Scientist: How does a binder grip a site made largely of loops and short strands, rich in prolines that have no backbone NH to offer? The target is a zinc-finger domain-containing protein from Alphaproteobacteria, and the binder is a nanobody.

Target sequence: MVKPGPPTCEVSVEGAWVAMTADEAQARHRDALKRCPACFGRLMIQGGYTAVRRTSLSHFRVHDGCPLIPRHYKGEPRRHPAAIG

Starting nanobody: EVQLVESGGGLVQPGGSLRLSCAASRFPFSVLYMYWVRQAPGKGLEWVSEIDQFGKTKKYPDSVKGRFTISRDNAKNTLYLQMNSLRPEDTAVYYCAALVVGFGGDYGGRRAYRGQGTLVTVSS

Structure prediction before any mutation:
């Protein structure tokens, strides 16, 4: 693989957390609650309204305990202070 | 930190087979882009295989295509490399590697991880 695959989140579906791409979550579970698969902090989806715009993810609030936030991560994984599920 | 621990290396005759394993811990394995790389004596690192986070897209250089198969079991947090029809030139230390890419909405960033390696010796 020359490029990384699309970004992935966990989505609350019928009482269970299901891993899927952000594009799939936007298309099939637009209103469902989404969380980071590493720290379990809540995520929001941005973009993806048109075929030419890339869907992206962001944490509602960044923290220094999540490996999926490399800019802030201090090397010791911790659950998000506002983790869900 | 992500921890990657390879196993399954050893001595094997030409034409033989080995299956390498890489146990991942301290990170949700299902978000990792995974690779095998190797380093033969006196040479640099050579890419051997890669697999996406879902196990759907797998890639190989011509030197191993048709002989090596990468796979993953996300329920067991384990990456595999099945090596068949081994040749003396496959002798190397094999490393499992992972790439973490930050979300675009969090301004990206990357971190790469590599295990300590497992030695495969193919004696002619």
């Amino acid at each position: 693989m020359v490029k990384p695959g699309p970004p992935t989140c966990e989505v609350s579906v019928e009482g269970a957390w299901v891993a899927m791409t952000a594009d799939e979550a936007q298309a099939r579970h637009r209103d469902a609650l989404k969380r980071c698969p590493a720290c379990f902090g809540r995520l929001m989806i941005q973009g993806g309204y048109t075929a030419v715009r890339r869907t992206s993810l962001s944490h509602f609030r960044v923290h220094d305990g999540c490996p999926l936030i490399p800019r802030h991560y201090k090397g010791e994984p911790r659950r998000h202070p506002a983790a869900i599920g | 930190e992500v921890q990657l621990v390879e196993s399954g290396g050893g001595l094997v005759q030409p034409g033989g087979s080995l299956r390498l394993s890489c146990a991942a811990s301290r990170f949700p394995f299902s978000v990792l882009y995974m690779y095998w790389v190797r380093q033969a004596p006196g040479k640099g690192l050579e890419w051997v295989s890669e697999i996406d986070q879902f196990g759907k897209t797998k890639k190989y250089p011509d030197s191993v295509k048709g002989r090596f198969t990468i796979s993953r079991d996300n329920a067991k947090n384990t990456l595999y490399l099945q090596m068949n029809s081994l040749r003396p030139e496959d002798t190397a230390v094999y490393y499992c590697a992972a790439l973490v890419v930050g979300f675009g909405g969090d301004y990206g960033g990357r971190r790469a991880y590599r295990g300590q390696g497992t030695l495969v010796t193919v004696s002619s």

Colleague: Every structure and outcome here is computed, not measured. Numbering runs sequentially along each chain, not by an antibody scheme, and all edits are in the binder.

Scientist: V31 in CDR1 rests on target P37 and L68, and G105 in CDR3 shares a backbone hydrogen bond with target L57. Could V31I/G105I strengthen binding?

Colleague: No, it is predicted to reduce binding. The variant has no reliable pose, so contacts cannot show which added bulk is responsible.

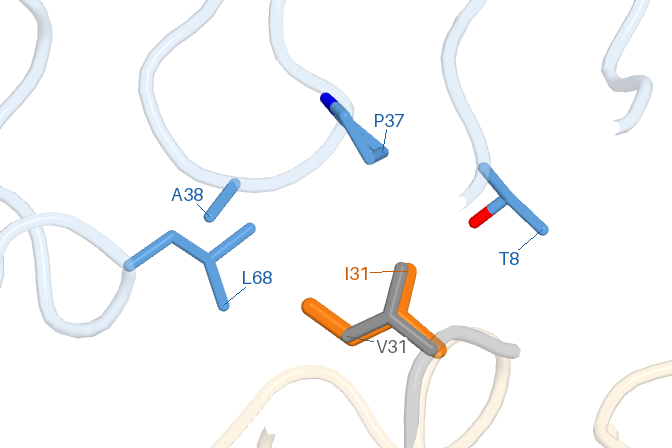
V31I near target P37, A38 and L68, with the old side chain gray, the new one orange and target residues blue. Each close-up shows one of several predicted models, with close polar atoms joined by dashes; a bond that most other predictions lack is treated as absent in the text.

Scientist: How does V31W/K59G change binding? It replaces the same valine, plus a CDR2 lysine with no stable target contact.

Colleague: It erodes predicted binding, and the pose is uncertain. Tryptophan may be too large beside target P37 and L68, though glycine could also loosen CDR2.

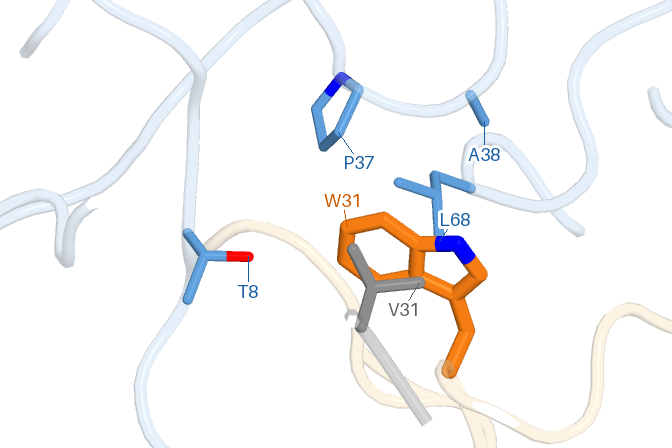
V31W beside target P37, A38 and L68.

Scientist: G105L/R111P alters the glycine at target L57 and a CDR3 arginine that hydrogen-bonds to the backbone of target P70 and Y73. Better, worse or equivalent?

Colleague: A worse binder, as modelled. No dependable pose emerges, but proline cannot donate arginine's hydrogen bonds and may bend the loop.

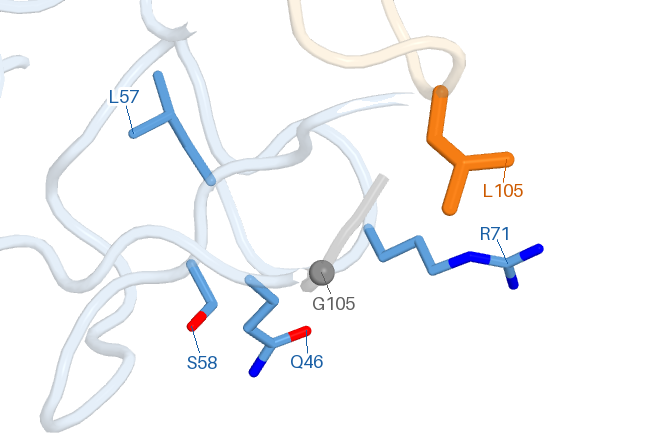
G105L, overlaid on the earlier design's pose, near target L57, S58 and R71.

Scientist: R110 in CDR3 lies against target P4, and G105 still bonds to target L57. How does G105I/R110D stack up against the starting design?

Colleague: Behind it in predicted binding. The contacts are unresolved; reversing the charge might be the cost, but neither edit is isolated.

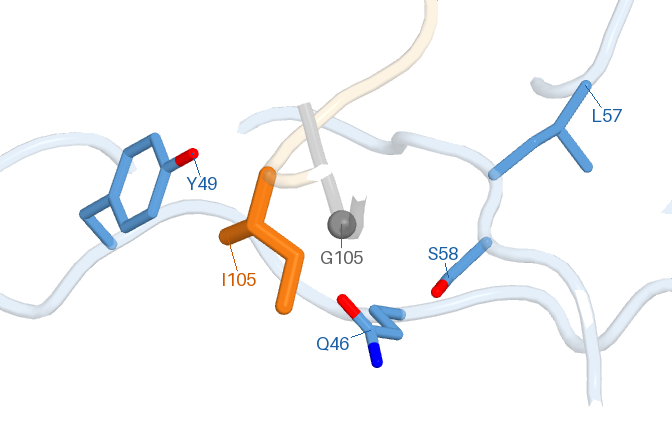
G105I near target Q46, Y49, L57 and S58.

Scientist: K56 in CDR2 has no steady partner, while F103 in CDR3 sits among target L43, L57, H59 and L68. Does K56R/F103Y leave affinity unchanged?

Colleague: No, predicted affinity increases, making this the best design so far. R56 forms a salt bridge with target E24. Y103 packs against target P7, L43, L57 and H59 and hydrogen-bonds to the T8 backbone. Arginine's reach and tyrosine's hydroxyl plausibly add polar anchors while the ring keeps its hydrophobic seat, though either edit could dominate.

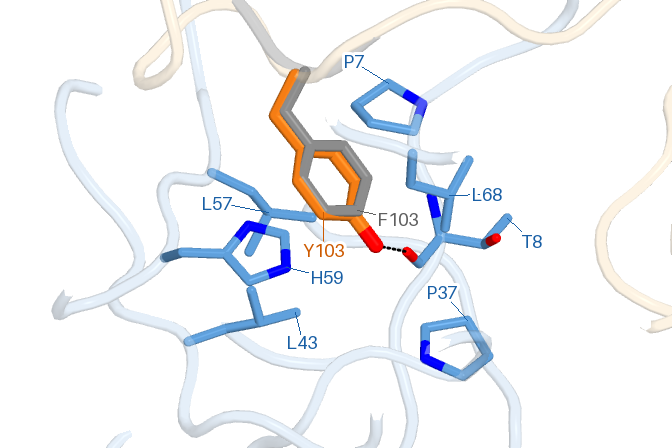
F103Y among target P7, T8, L43, L57 and H59.

Scientist: Could G105I/G109D boost binding from there? G105 bonds to target L57, and G109 in CDR3 only grazes target P70 and R71.

Colleague: No, expected binding falls sharply, with no clear placement on the target. Glycine allows backbone angles that other residues resist, so losing two may strain CDR3.

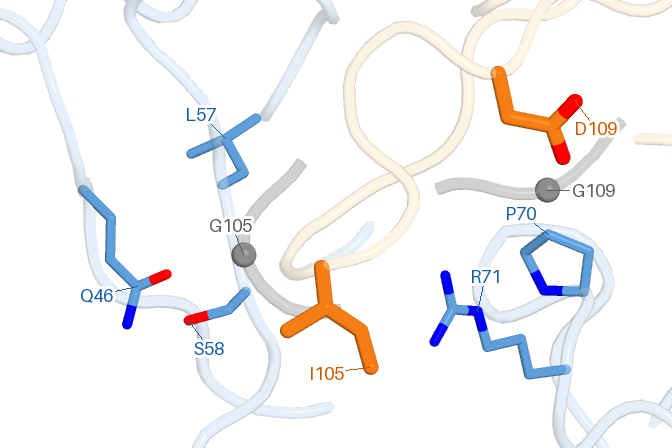
G105I/G109D near target L57, S58, P70 and R71.

Scientist: Y103 bonds to target T8. D106 in CDR3 touches target S58 and hydrogen-bonds to target H59. Briefly, what does Y103F/D106G do?

Colleague: It greatly erodes predicted binding. The pose is uncertain, but removing both the hydroxyl and the carboxylate probably strips CDR3 of polar anchors.

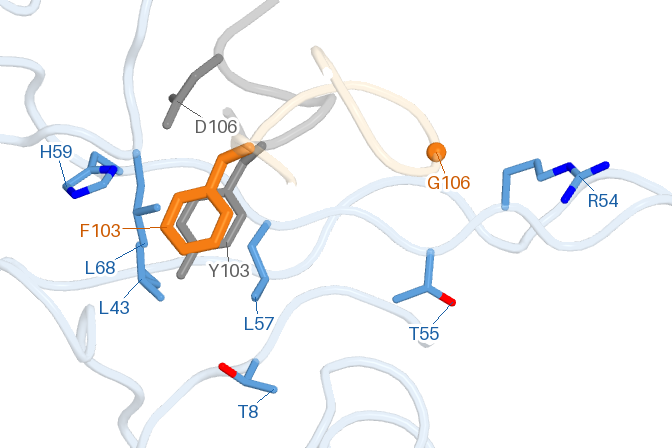
Y103F/D106G with target T8, L43, L57 and H59.

Scientist: F27 in CDR1 now rests on target P67 and Y73, and G109 brushes target P70 and R71. Is F27Y/G109A better, worse or equivalent?

Colleague: Far worse in the prediction. Both additions are small, and without a trustworthy pose the contacts offer no explanation.

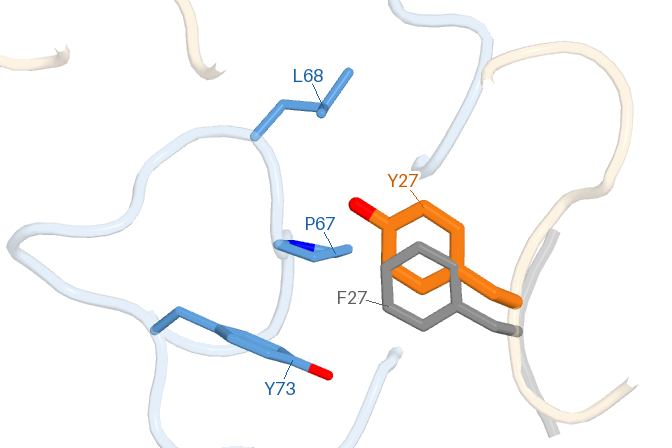
F27Y beside target P67, L68 and Y73.

Scientist: F54 in CDR2 covers target T8, A19 and M20, and G105 holds the backbone of target L57. How does F54L/G105I compare with the best design so far?

Colleague: It comes out ahead on predicted binding, and both edits carry forward. L54 keeps the same partners, so that patch apparently needs no aromatic ring. I105 has no lasting contact. Binder E1 also loses its backbone bond to target G75, V100 leaves target L68, and D106 leaves target S58. These contacts don't explain the gain, but G105I, present in earlier losing pairs, is evidently tolerated here.

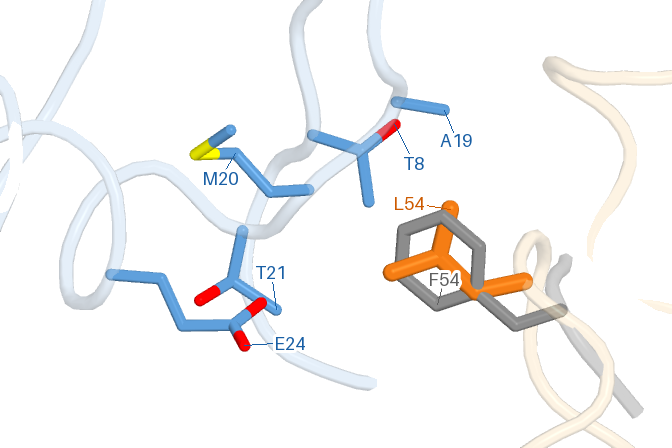
F54L against target T8, A19 and M20.

Scientist: P28 in CDR1 touches target A38 and P77, and E50 in CDR2 touches target V2. Does P28I/E50I leave affinity intact?

Colleague: No, computed affinity drops steeply. I28 keeps target A38 but loses P77. I50 still meets target V2, while binder Y35 loses it, and Y103 gains target C36. Proline's rigid ring may shape CDR1, or position 50 may prefer an acid.

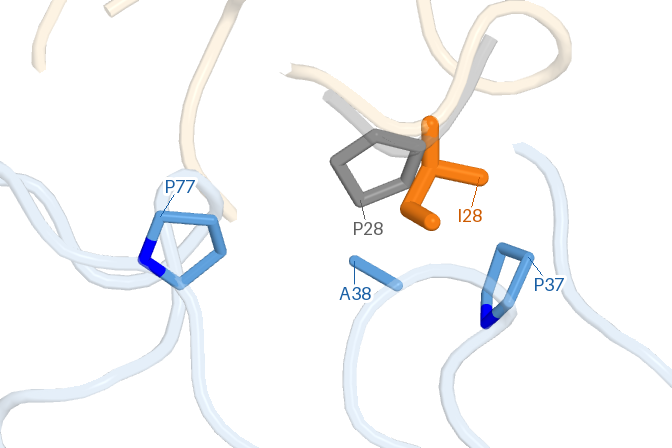
P28I near target P37, A38 and P77.

Scientist: F27 now lies on target P67 and P77, and V31 on target P37, A38 and L68. Could F27Y/V31Y improve binding?

Colleague: No, it is expected to reduce binding greatly, and no pose is convincing. As with tryptophan, a ring at 31 may crowd the patch, although F27Y also belongs to an earlier losing pair.

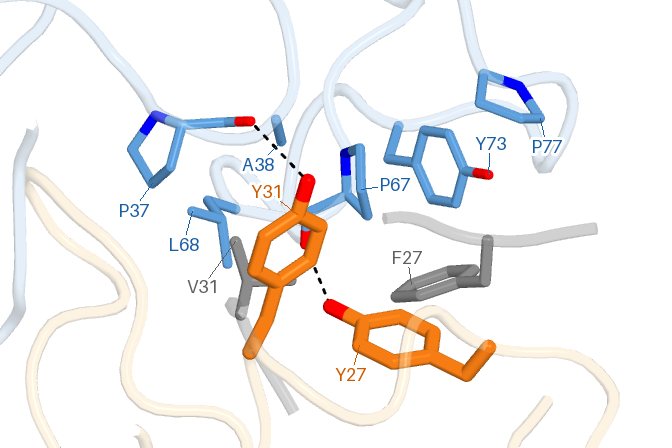
F27Y/V31Y with target P37, A38, P67, L68 and P77.

Scientist: How does V31I/E50D change binding? That is the valine on target P37, A38 and L68, and the glutamate on target V2.

Colleague: It boosts predicted binding, and both edits join the best design so far. I31 keeps valine's partners and adds target P67, while D50 stays on target V2. One extra carbon may fill a small hydrophobic gap. Yet V31I loses when paired with G105I in the starting design, so the shorter acid or the intervening edits may matter.

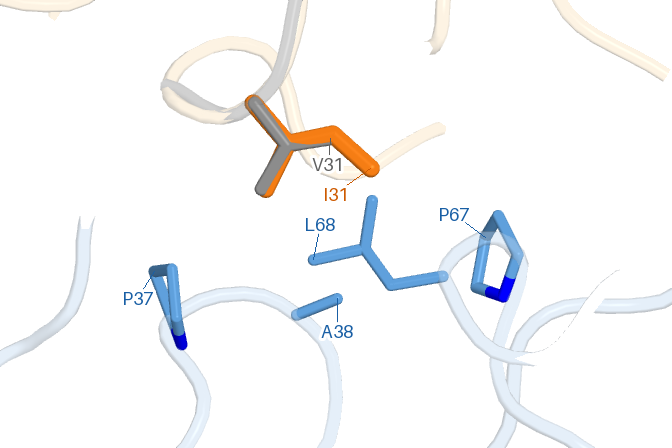
V31I among target P37, A38, P67 and L68.

Scientist: Evaluate F27V/P28Y: better, worse or equivalent? F27 contacts target P67, P28 contacts target A38, and they share target P77.

Colleague: A much worse binder, by prediction. Y28 retains proline's partners, but V27 makes no stable contact. Binder Q53 gains target T8 and K59 bonds to the backbone of target K3, without compensating. Valine is probably too short to replace a ring lying on prolines.

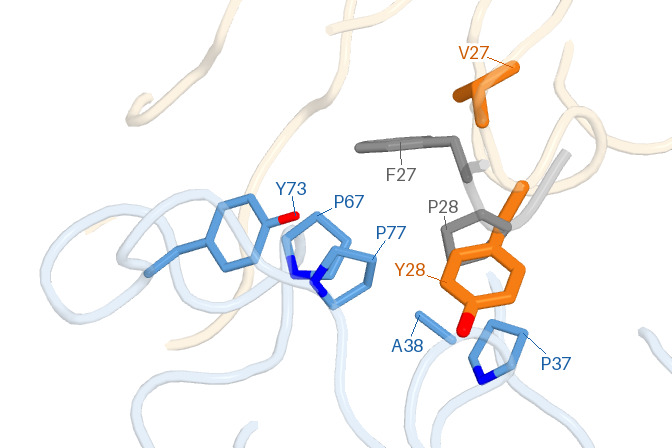
F27V/P28Y near target A38, P67 and P77.

Scientist: L54 covers target T8, A19 and M20. Y103 fills the pocket around target L43 and L57, bonding to the backbone of target T8 and L68. Where does L54F/Y103G stand against the best design so far?

Colleague: Far behind on modelled binding, with no reliable pose. Earlier designs dock with F54, so the emptied pocket is the likelier cause.

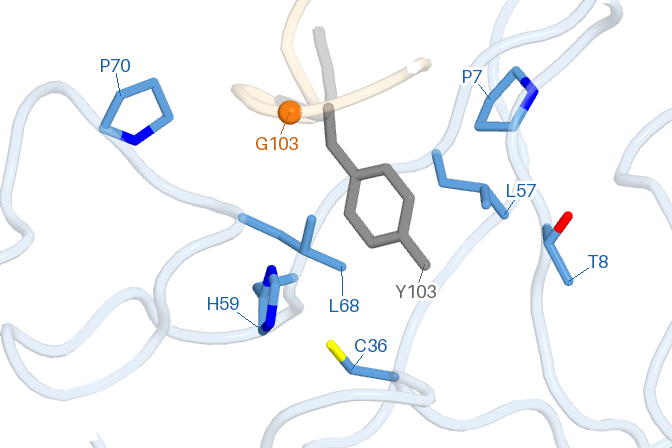
Y103G with target P7, T8, L57, H59 and L68.

Scientist: Y35 in CDR1 touches target V2, and L99 in CDR3 touches target P4. Does Y35W/L99Y preserve affinity?

Colleague: No, predicted affinity drops. W35 keeps target V2, and Y99 spreads over target V2, K3 and P4, hydrogen-bonding to the backbone of K3 and G5. Binder Y33 shifts from target P4 to G5, and Q53 gains target P6 and T8. The added contacts don't explain the loss; perhaps the larger rings displace the target's N-terminal segment.

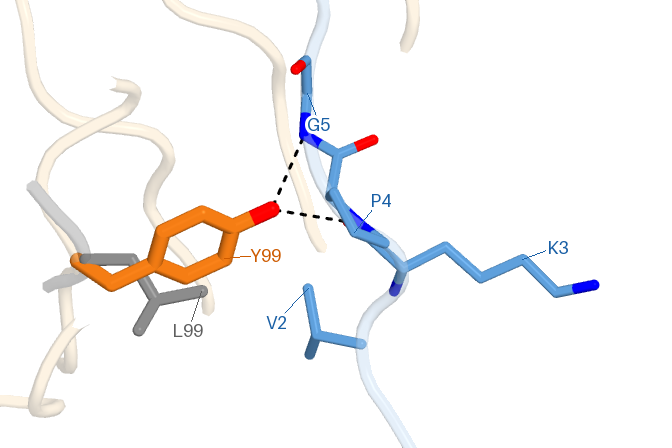
L99Y along target V2, K3, P4 and G5.

Scientist: G104 in CDR3 now makes the backbone bond to target L57, and L54 sits on target T8, A19 and M20. Could L54F/G104I tighten binding?

Colleague: No, predicted binding is far weaker, and the pose is unresolved. A branched side chain at 104 may keep the backbones apart, though reverting 54 could contribute.

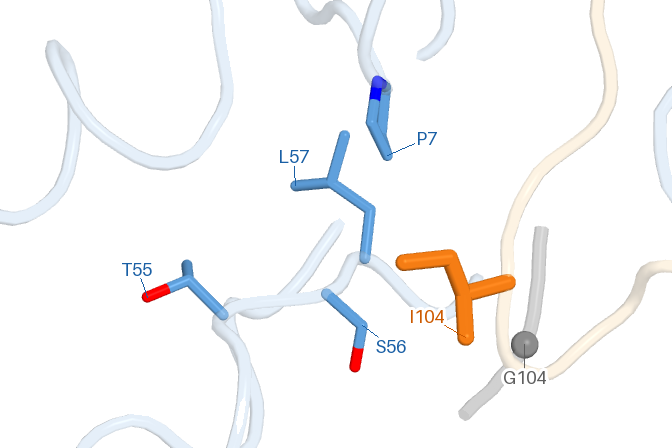
G104I near target P7, T55, S56 and L57.

Scientist: What does Y103H/G104R do to binding? It replaces the pocket tyrosine bonded to target T8 and the glycine bonded to target L57.

Colleague: It erodes computed binding. H103 touches target C36, L43, L57 and L68 and keeps the L68 backbone bond, but loses P7, H59 and the T8 bond. R104 only skims the surface, without glycine's hydrogen bond. Both changes plausibly loosen the loop's hold.

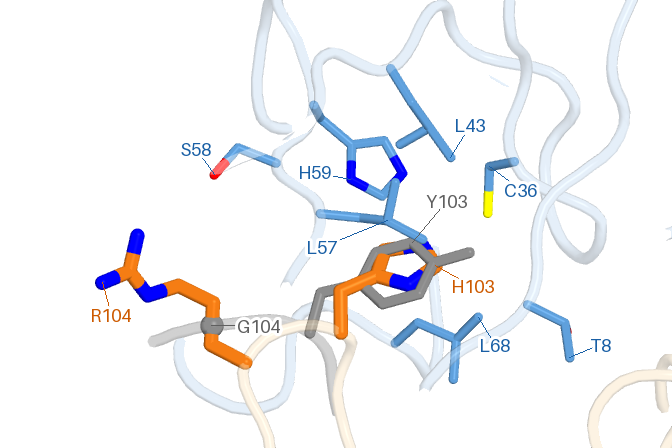
Y103H/G104R among target C36, L43, L57, S58 and L68.

Scientist: R56Y/Y103H changes that same pocket tyrosine and the arginine paired with target E24. Better, worse or equivalent?

Colleague: Predicted to be far worse. Y56 finds no steady partner, and H103 holds only target L57 and L68. A neutral ring cannot form the salt bridge, and the smaller, more polar histidine probably underfills the pocket.

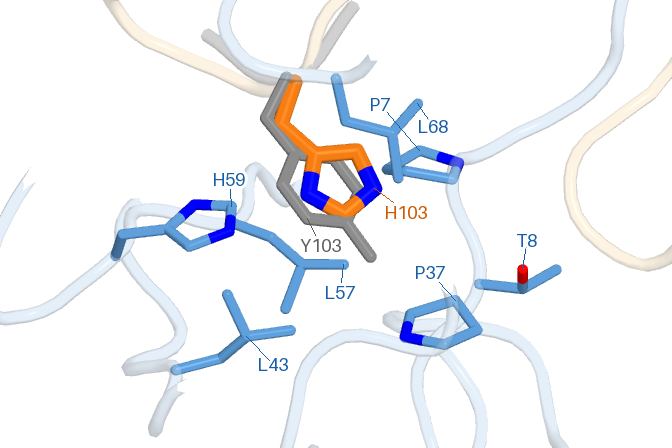
Y103H with target T8, L43, L57, H59 and L68.

Scientist: In CDR3, L99 meets target P4 and V100 meets target P67. How does L99F/V100L measure up to the best design so far?

Colleague: Far behind in expected binding. F99 touches target V2 and P4, L100 keeps target P67, and binder W47 and Q53 gain target V2 and T8, respectively. The contacts don't account for the drop, though extra bulk might distort the base of CDR3.

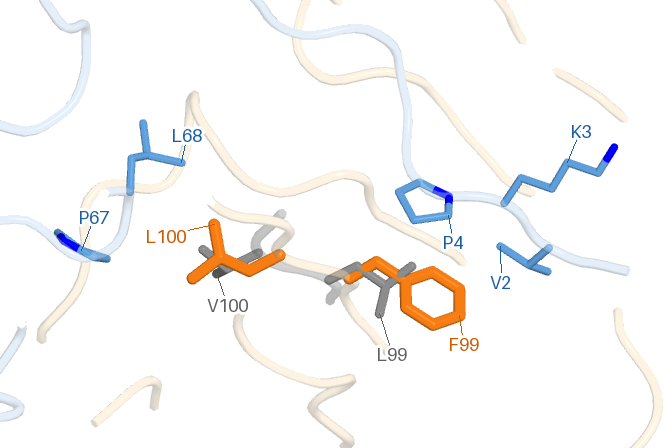
L99F/V100L near target V2, P4, P67 and L68.

Scientist: Which design is best overall?

Colleague: The one carrying V31I/E50D/F54L/K56R/F103Y/G105I. It is predicted to bind far better than the start, with a confidently modelled interface.

Final nanobody: EVQLVESGGGLVQPGGSLRLSCAASRFPFSILYMYWVRQAPGKGLEWVSDIDQLGRTKKYPDSVKGRFTISRDNAKNTLYLQMNSLRPEDTAVYYCAALVVGYGIDYGGRRAYRGQGTLVTVSS

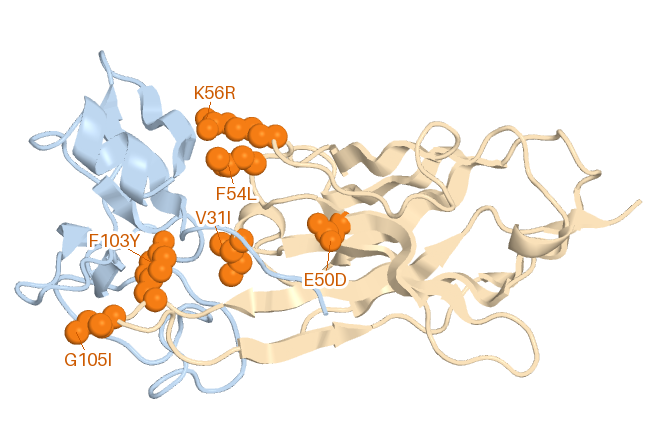
The whole final complex, with the target pale blue, the binder pale orange and side chains that differ from the start as orange spheres.

Scientist: So what does this target want from a binder?

Colleague: The edits come in pairs, so single-position preferences are inferences. The predictions favor tyrosine at 103, with its ring among target P7, L43, L57, H59 and L68 and a hydrogen bond to the T8 backbone. Beside it they favor glycine at 104, bonded to the backbone of target L57. In CDR2, they favor arginine at 56 opposite target E24 and leucine at 54 on target T8, A19 and M20.

In CDR1, the preference is for phenylalanine at 27, proline at 28 and a medium aliphatic residue such as isoleucine at 31, covering the proline-rich surface around target P37, P67 and P77. Binder Y33, Y35, D50, L99, V101 and R110 cradle target V2 and P4.

The predictions disfavor shrinking 27 or 103, adding a bulky side chain at 104, removing the charge at 56, and putting aromatic rings at 31 or 99. Extra contacts alone are a poor guide, since bulkier variants can touch more of the target and still be predicted to bind less well.